Designing a minibinder for a Mog1p/PsbP-like protein

Our target is a Mog1p/PsbP-like protein from Ustilaginomycotina.

Here is the target sequence we use: MSETRDLFGGAITAQFPTGFLDASQLRQVPDNQEVLIRNDSDVSCIIEVLQLATEEGAGQDLDKAIRFHFGSLAHDNSASSSNIESVRHLEPAPSTVQHEEPAPTPRPSLLVGTQVIKKFGKATEPDDLVRIRLALWRLEGKSVDLVMSLNEPLPRGTAAEAAPSADLDAAFEQAAASLKIRDWSLFA

And here is the starting binder: MKMTAGEVLDLAAEIADELGFSEEERDALLRRAFEVYLREHISNPRIGRTADDPPPERWAVVRR

Every structure and outcome that follows is a computational prediction, and none has been tested at the bench.

We begin with R46S. The binder's R46 sits in a loop, where it forms salt bridges with the target's E48 and D76, hydrogen bonds to S72 and rests against L73. The predicted effect is negative. Serine only grazes the target's I46 and N77, and probably lacks both the reach and the charge to engage that acidic patch. The starting design remains the parent, meaning the best design so far, on which we build.

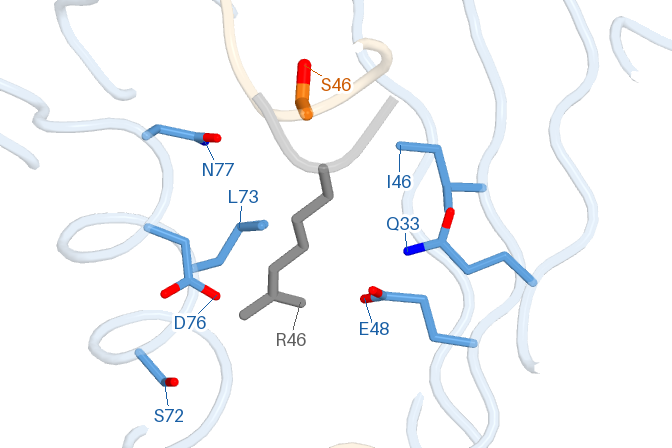
R46S, with the old side chain in gray, the new one in orange, and target residues including E48, S72, L73 and D76 in blue. The close-ups each come from a single predicted structure, whose polar contacts are dashed; the text goes by what most predictions agree on, which may be fewer bonds.

Step two is G6E, in the first helix, where glycine makes a backbone hydrogen bond with the target's N39. This variant underperforms the parent in silico. Glutamate keeps the bond and even adds packing against N39, so the contacts leave the result unexplained.

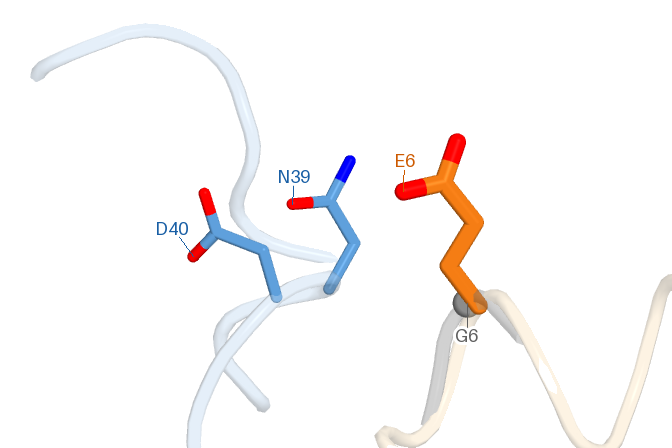
G6E beside the target's N39 and D40.

Now consider F34I, in the second helix. The phenylalanine nestles among the target's A23, L26, R27 and I37. The predicted effect is strongly negative, and the binder can no longer be placed on the target with confidence. A shorter, branched side chain presumably cannot cover the surface that the flat ring does.

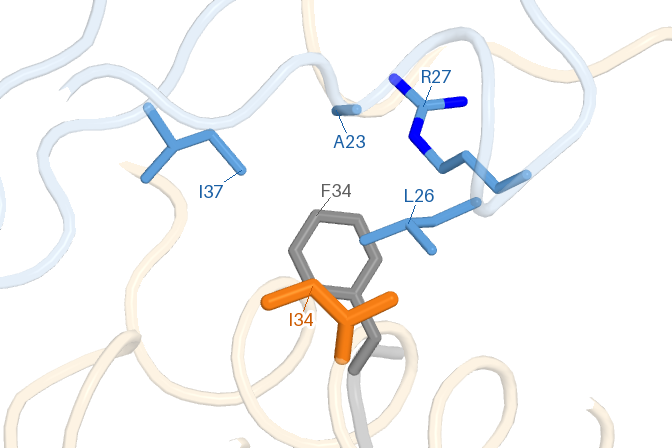
F34I among the target's A23, L26, R27 and I37.

Step four, V62K, takes us to the binder's tail, where valine lies against the target's D31, N32, V49 and L186. In silico, the variant underperforms. Lysine finds no stable partner, the binder's W59 loses its backbone bond to the target's Q51, and the binder's R64 stops packing against the target's D31. A long, charged side chain seems to unsettle the tail at this partly nonpolar site.

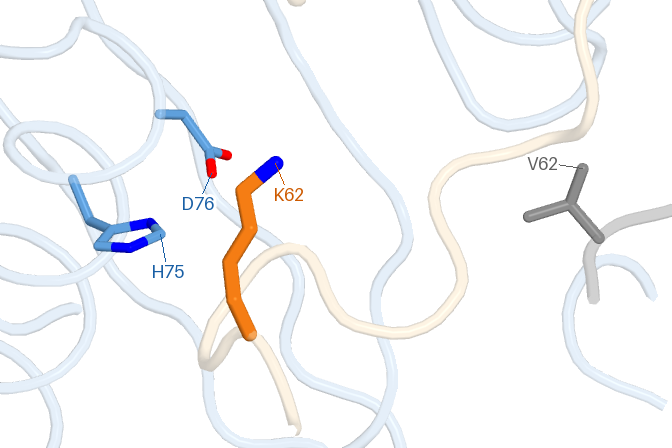
V62K, with the old binder overlaid on the new pose and the target's H75 and D76 drawn.

Step five combines E35Q, Y37R and V62L. In the parent, E35 packs and forms a salt bridge with the target's R27, Y37 touches the target's I37 and hydrogen bonds to S41 and D42, and V62 occupies the site we just visited. The predicted effect is strongly negative, with no reliable bound arrangement. Losing the salt bridge or the tyrosine's bonds could matter, as could crowding in the tail, but we cannot tell these apart.

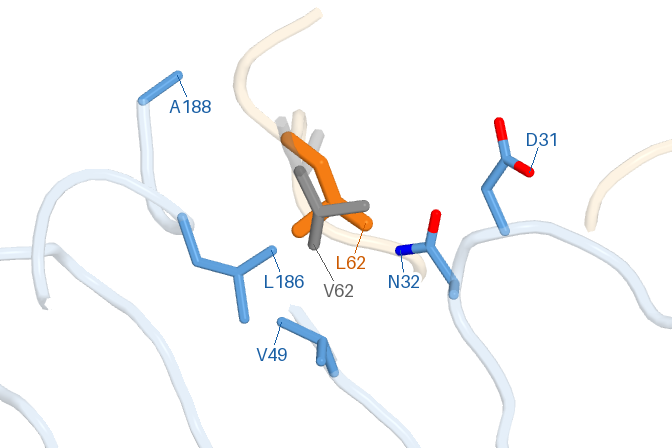
V62L near the target's D31, N32, V49, L186 and A188.

Next comes E40I, in the second helix, where glutamate only brushes the target's K119. The substitution underperforms in silico. Isoleucine brushes the same lysine, so the contacts offer no clear reason.

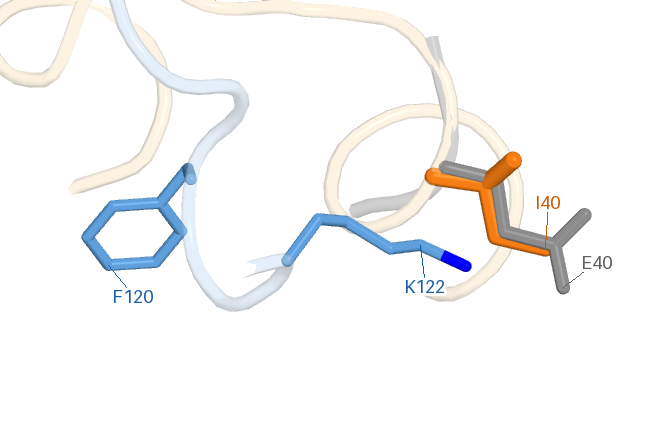
E40I with the target's F120 and K122.

Step seven is P45S, at a loop proline that leans on the target's D76 and N77. Here the predicted effect is positive. Serine hydrogen bonds to the backbone of D76 and engages N77 through both its backbone and its side chain. Next door, the binder's N44 gains a hydrogen bond and packing with the target's N151. Proline has no hydrogen bond donor, so serine probably suits this polar patch better. We carry S45 into the new parent.

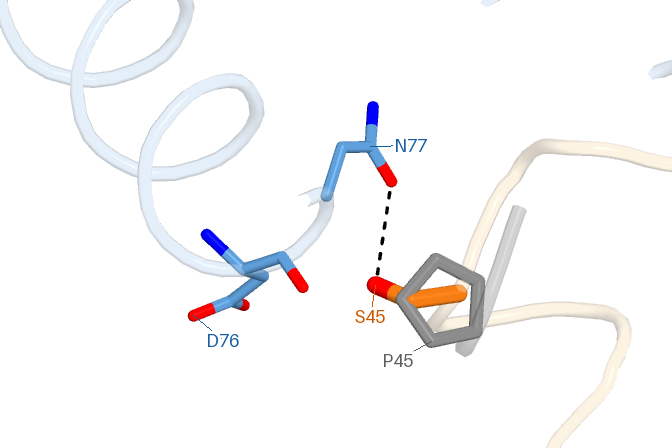
P45S alongside the target's D76 and N77.

With F34W we return to the ring that sits among the target's A23, L26, R27 and I37. The variant underperforms by a wide margin in silico, and its placement on the target becomes uncertain. Together with the isoleucine result, this suggests a site that selects for phenylalanine's size and shape, where simply being hydrophobic or aromatic is not enough.

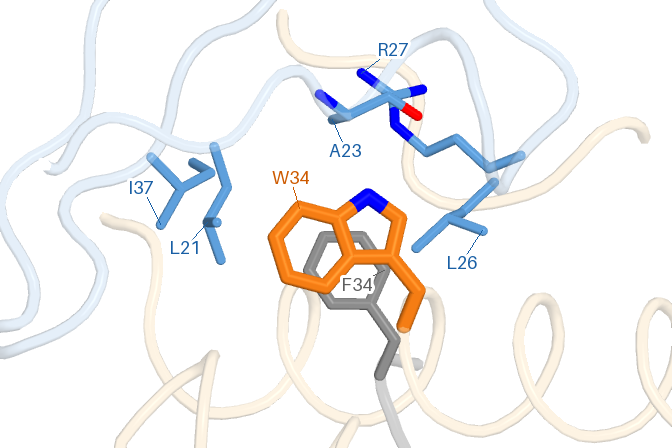
F34W among the target's L21, A23, L26, R27 and I37.

Step nine is G48L, at a loop glycine in glancing contact with the target's R27 and F120. It outperforms the parent in silico. Yet leucine only skims R27, and the binder's Y37 loses its packing against the target's I37, so the contacts do not account for the gain. The parent now carries both S45 and L48.

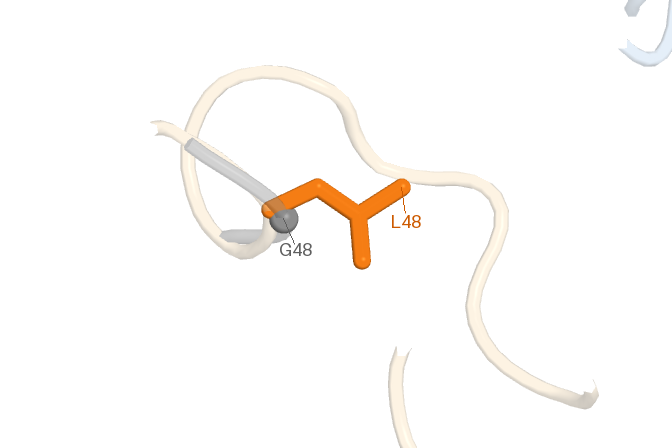
G48L, with no target residue near enough to be drawn.

Step ten is W59Y. This tryptophan in the tail rests on the target's P30 and N32, and its backbone bonds to Q51. The predicted effect is about neutral. Tyrosine keeps N32 and Q51 but gives up P30. The binder's R58 picks up contacts with the target's L50 and L52, while the binder's E57 loses its bond to Q51. These shifts may roughly cancel, and we keep the parent.

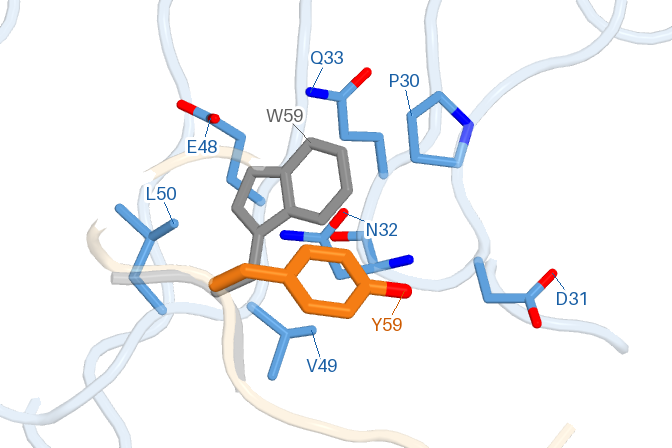
W59Y with target residues including P30, N32 and L50.

Now we take L30R, E35W and T50Y together. The binder's L30, in the second helix, lightly touches the target's L26, its E35 pairs with the target's R27, and its loop residue T50 just reaches that same arginine. The combination underperforms in silico. R30 now packs against L26 and W35 against R27, while Y50 stays marginal. The salt bridge is gone, and the binder's K2 comes close to the target's like-charged K119. Poorer charge pairing is a plausible cause, though no substitution is isolated.

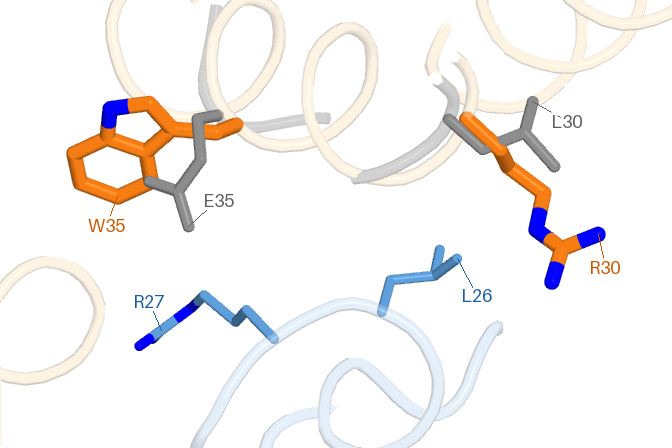
E35W and L30R facing the target's L26 and R27.

Step twelve is I47A. This loop isoleucine lies on the target's strand residues V35 and I46, and its backbone bonds to the target's R27. The predicted effect is negative. Alanine retains the bond and the I46 contact but no longer reaches V35. The binder's I42, N44 and R46 gain contacts, yet these apparently cannot make up for the missing hydrophobic bulk.

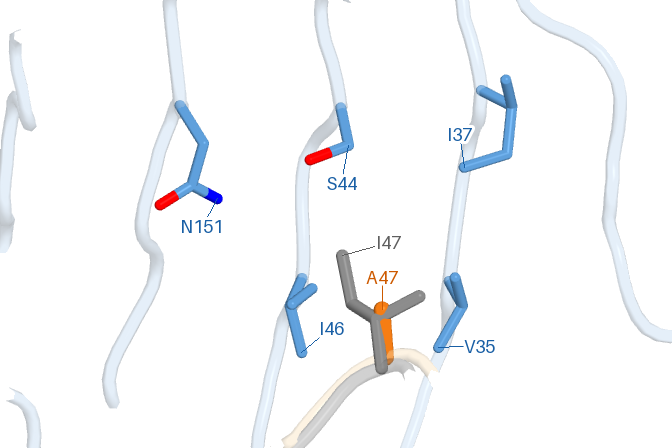
I47A with target residues including V35, I37 and I46.

Step thirteen brings T4V, A5L and R49E. The binder's T4, just before the first helix, bonds to the backbone of the target's N39 and touches D40. A5, in that helix, grazes the target's L21, I37, R38 and N39, and the loop residue R49 bonds through its backbone to the target's R27. This trio outperforms the parent in silico and is carried forward.

V4 now sits against the target's D40 and S41, and L5 against its I37. E49 keeps the backbone bond and adds a hydrogen bond to the target's Q33, despite lying near the target's like-charged E48. The binder's R58 also gains a salt bridge with E48, while a few contacts disappear, including that between the binder's L38 and the target's I37. The new packing and polar contacts may both help, but the credit belongs to the set.

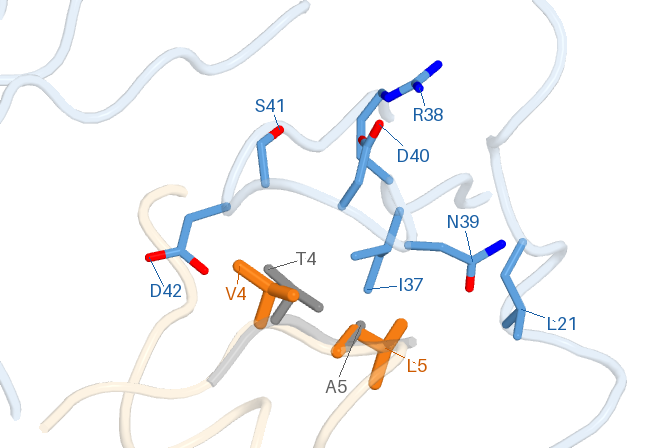
T4V and A5L with target residues including I37, N39, D40 and S41.

Next are L5A, Y37H and R46N. In the parent, L5 covers the target's I37, Y37 bonds to the target's D42, and R46 engages the target's E48, D76, S72 and L73. The predicted effect is strongly negative. All three replacements are smaller and make only faint contact. Losing the arginine's salt bridges probably contributes, as R46S suggests, but we cannot say how much of the drop it explains.

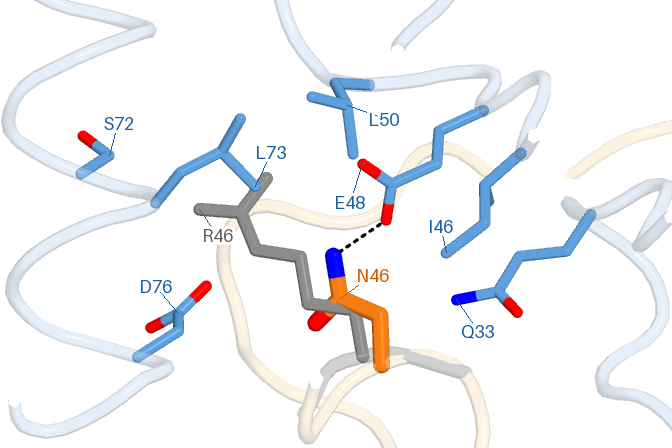
R46N with target residues including E48, S72, L73 and D76.

Step fifteen groups R31W, E35W and V62F. R31, in the second helix, bonds to the backbone of the target's Q25 and L26 and lies against L26. E35 pairs with the target's R27, and V62 contacts the target's D31, N32, V49 and L186. In silico, this design underperforms heavily. Both tryptophans settle against R27 without the former polar bonds, while F62 keeps valine's partners and adds the target's F187. Elsewhere, the binder's E40 and L48 lose contacts that the parent makes with the target's K122 and F120. Extra aromatic bulk seems a poor trade for those interactions, although the individual effects are unknown.

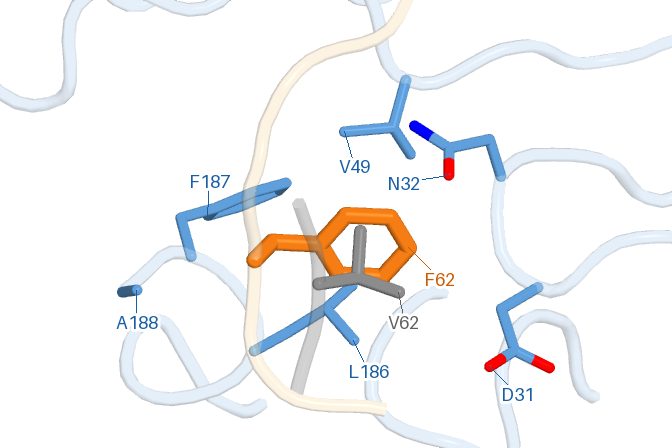
V62F with target residues including D31, N32, V49, L186 and F187.

Step sixteen is W59F, again at the tryptophan that rests on the target's P30 and N32 and bonds to Q51. The variant is roughly level with the parent in silico. Phenylalanine preserves those contacts and adds the target's Q33 and L50. As with tyrosine, a different ring appears sufficient, perhaps because the backbone bond survives. We keep W59.

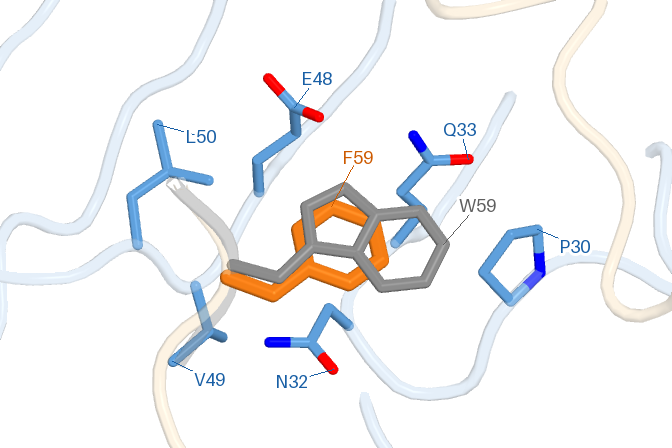
W59F with target residues including P30, N32, Q33 and L50.

The best design overall is therefore the one from step thirteen, carrying T4V, A5L, P45S, G48L and R49E. It far outperforms the starting binder in silico, and its interface is predicted with confidence.

Here is its sequence: MKMVLGEVLDLAAEIADELGFSEEERDALLRRAFEVYLREHISNSRILETADDPPPERWAVVRR

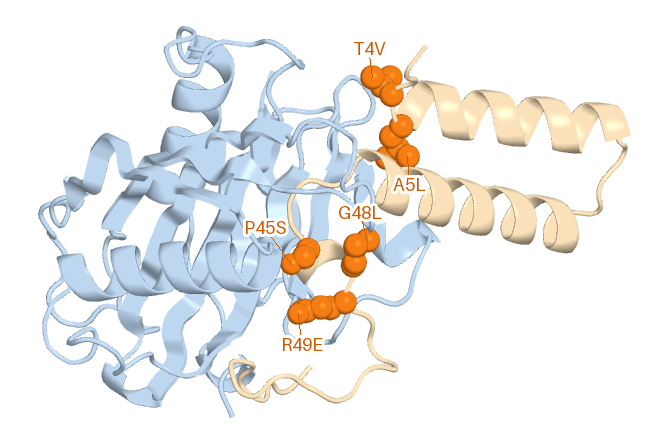
The whole final complex, with the target in pale blue, the binder in pale orange and the side chains that differ from the start as orange spheres.

So what does this target want? Along the binder's helices, the predictions favor phenylalanine at 34, against the target's A23, L26, R27 and I37. In the following loop, they favor serine at 45 to bond with the target's D76 and N77, arginine at 46 to bridge its E48 and D76, and isoleucine at 47 to cover its V35 and I46. Leucine is preferred to glycine at 48, for unclear reasons, though it reaches the target's F120 in the final model. In the tail, the predictions favor valine at 62 and accept tryptophan, tyrosine or phenylalanine at 59.

With less certainty, because the evidence comes from combined substitutions, they favor the binder's V4, L5 and E49 together, and keeping the polar contacts of its R31, E35 and Y37. They argue against reshaping the binder's F34, shortening R46 or I47, or placing lysine at 62, glutamate at 6 or isoleucine at 40.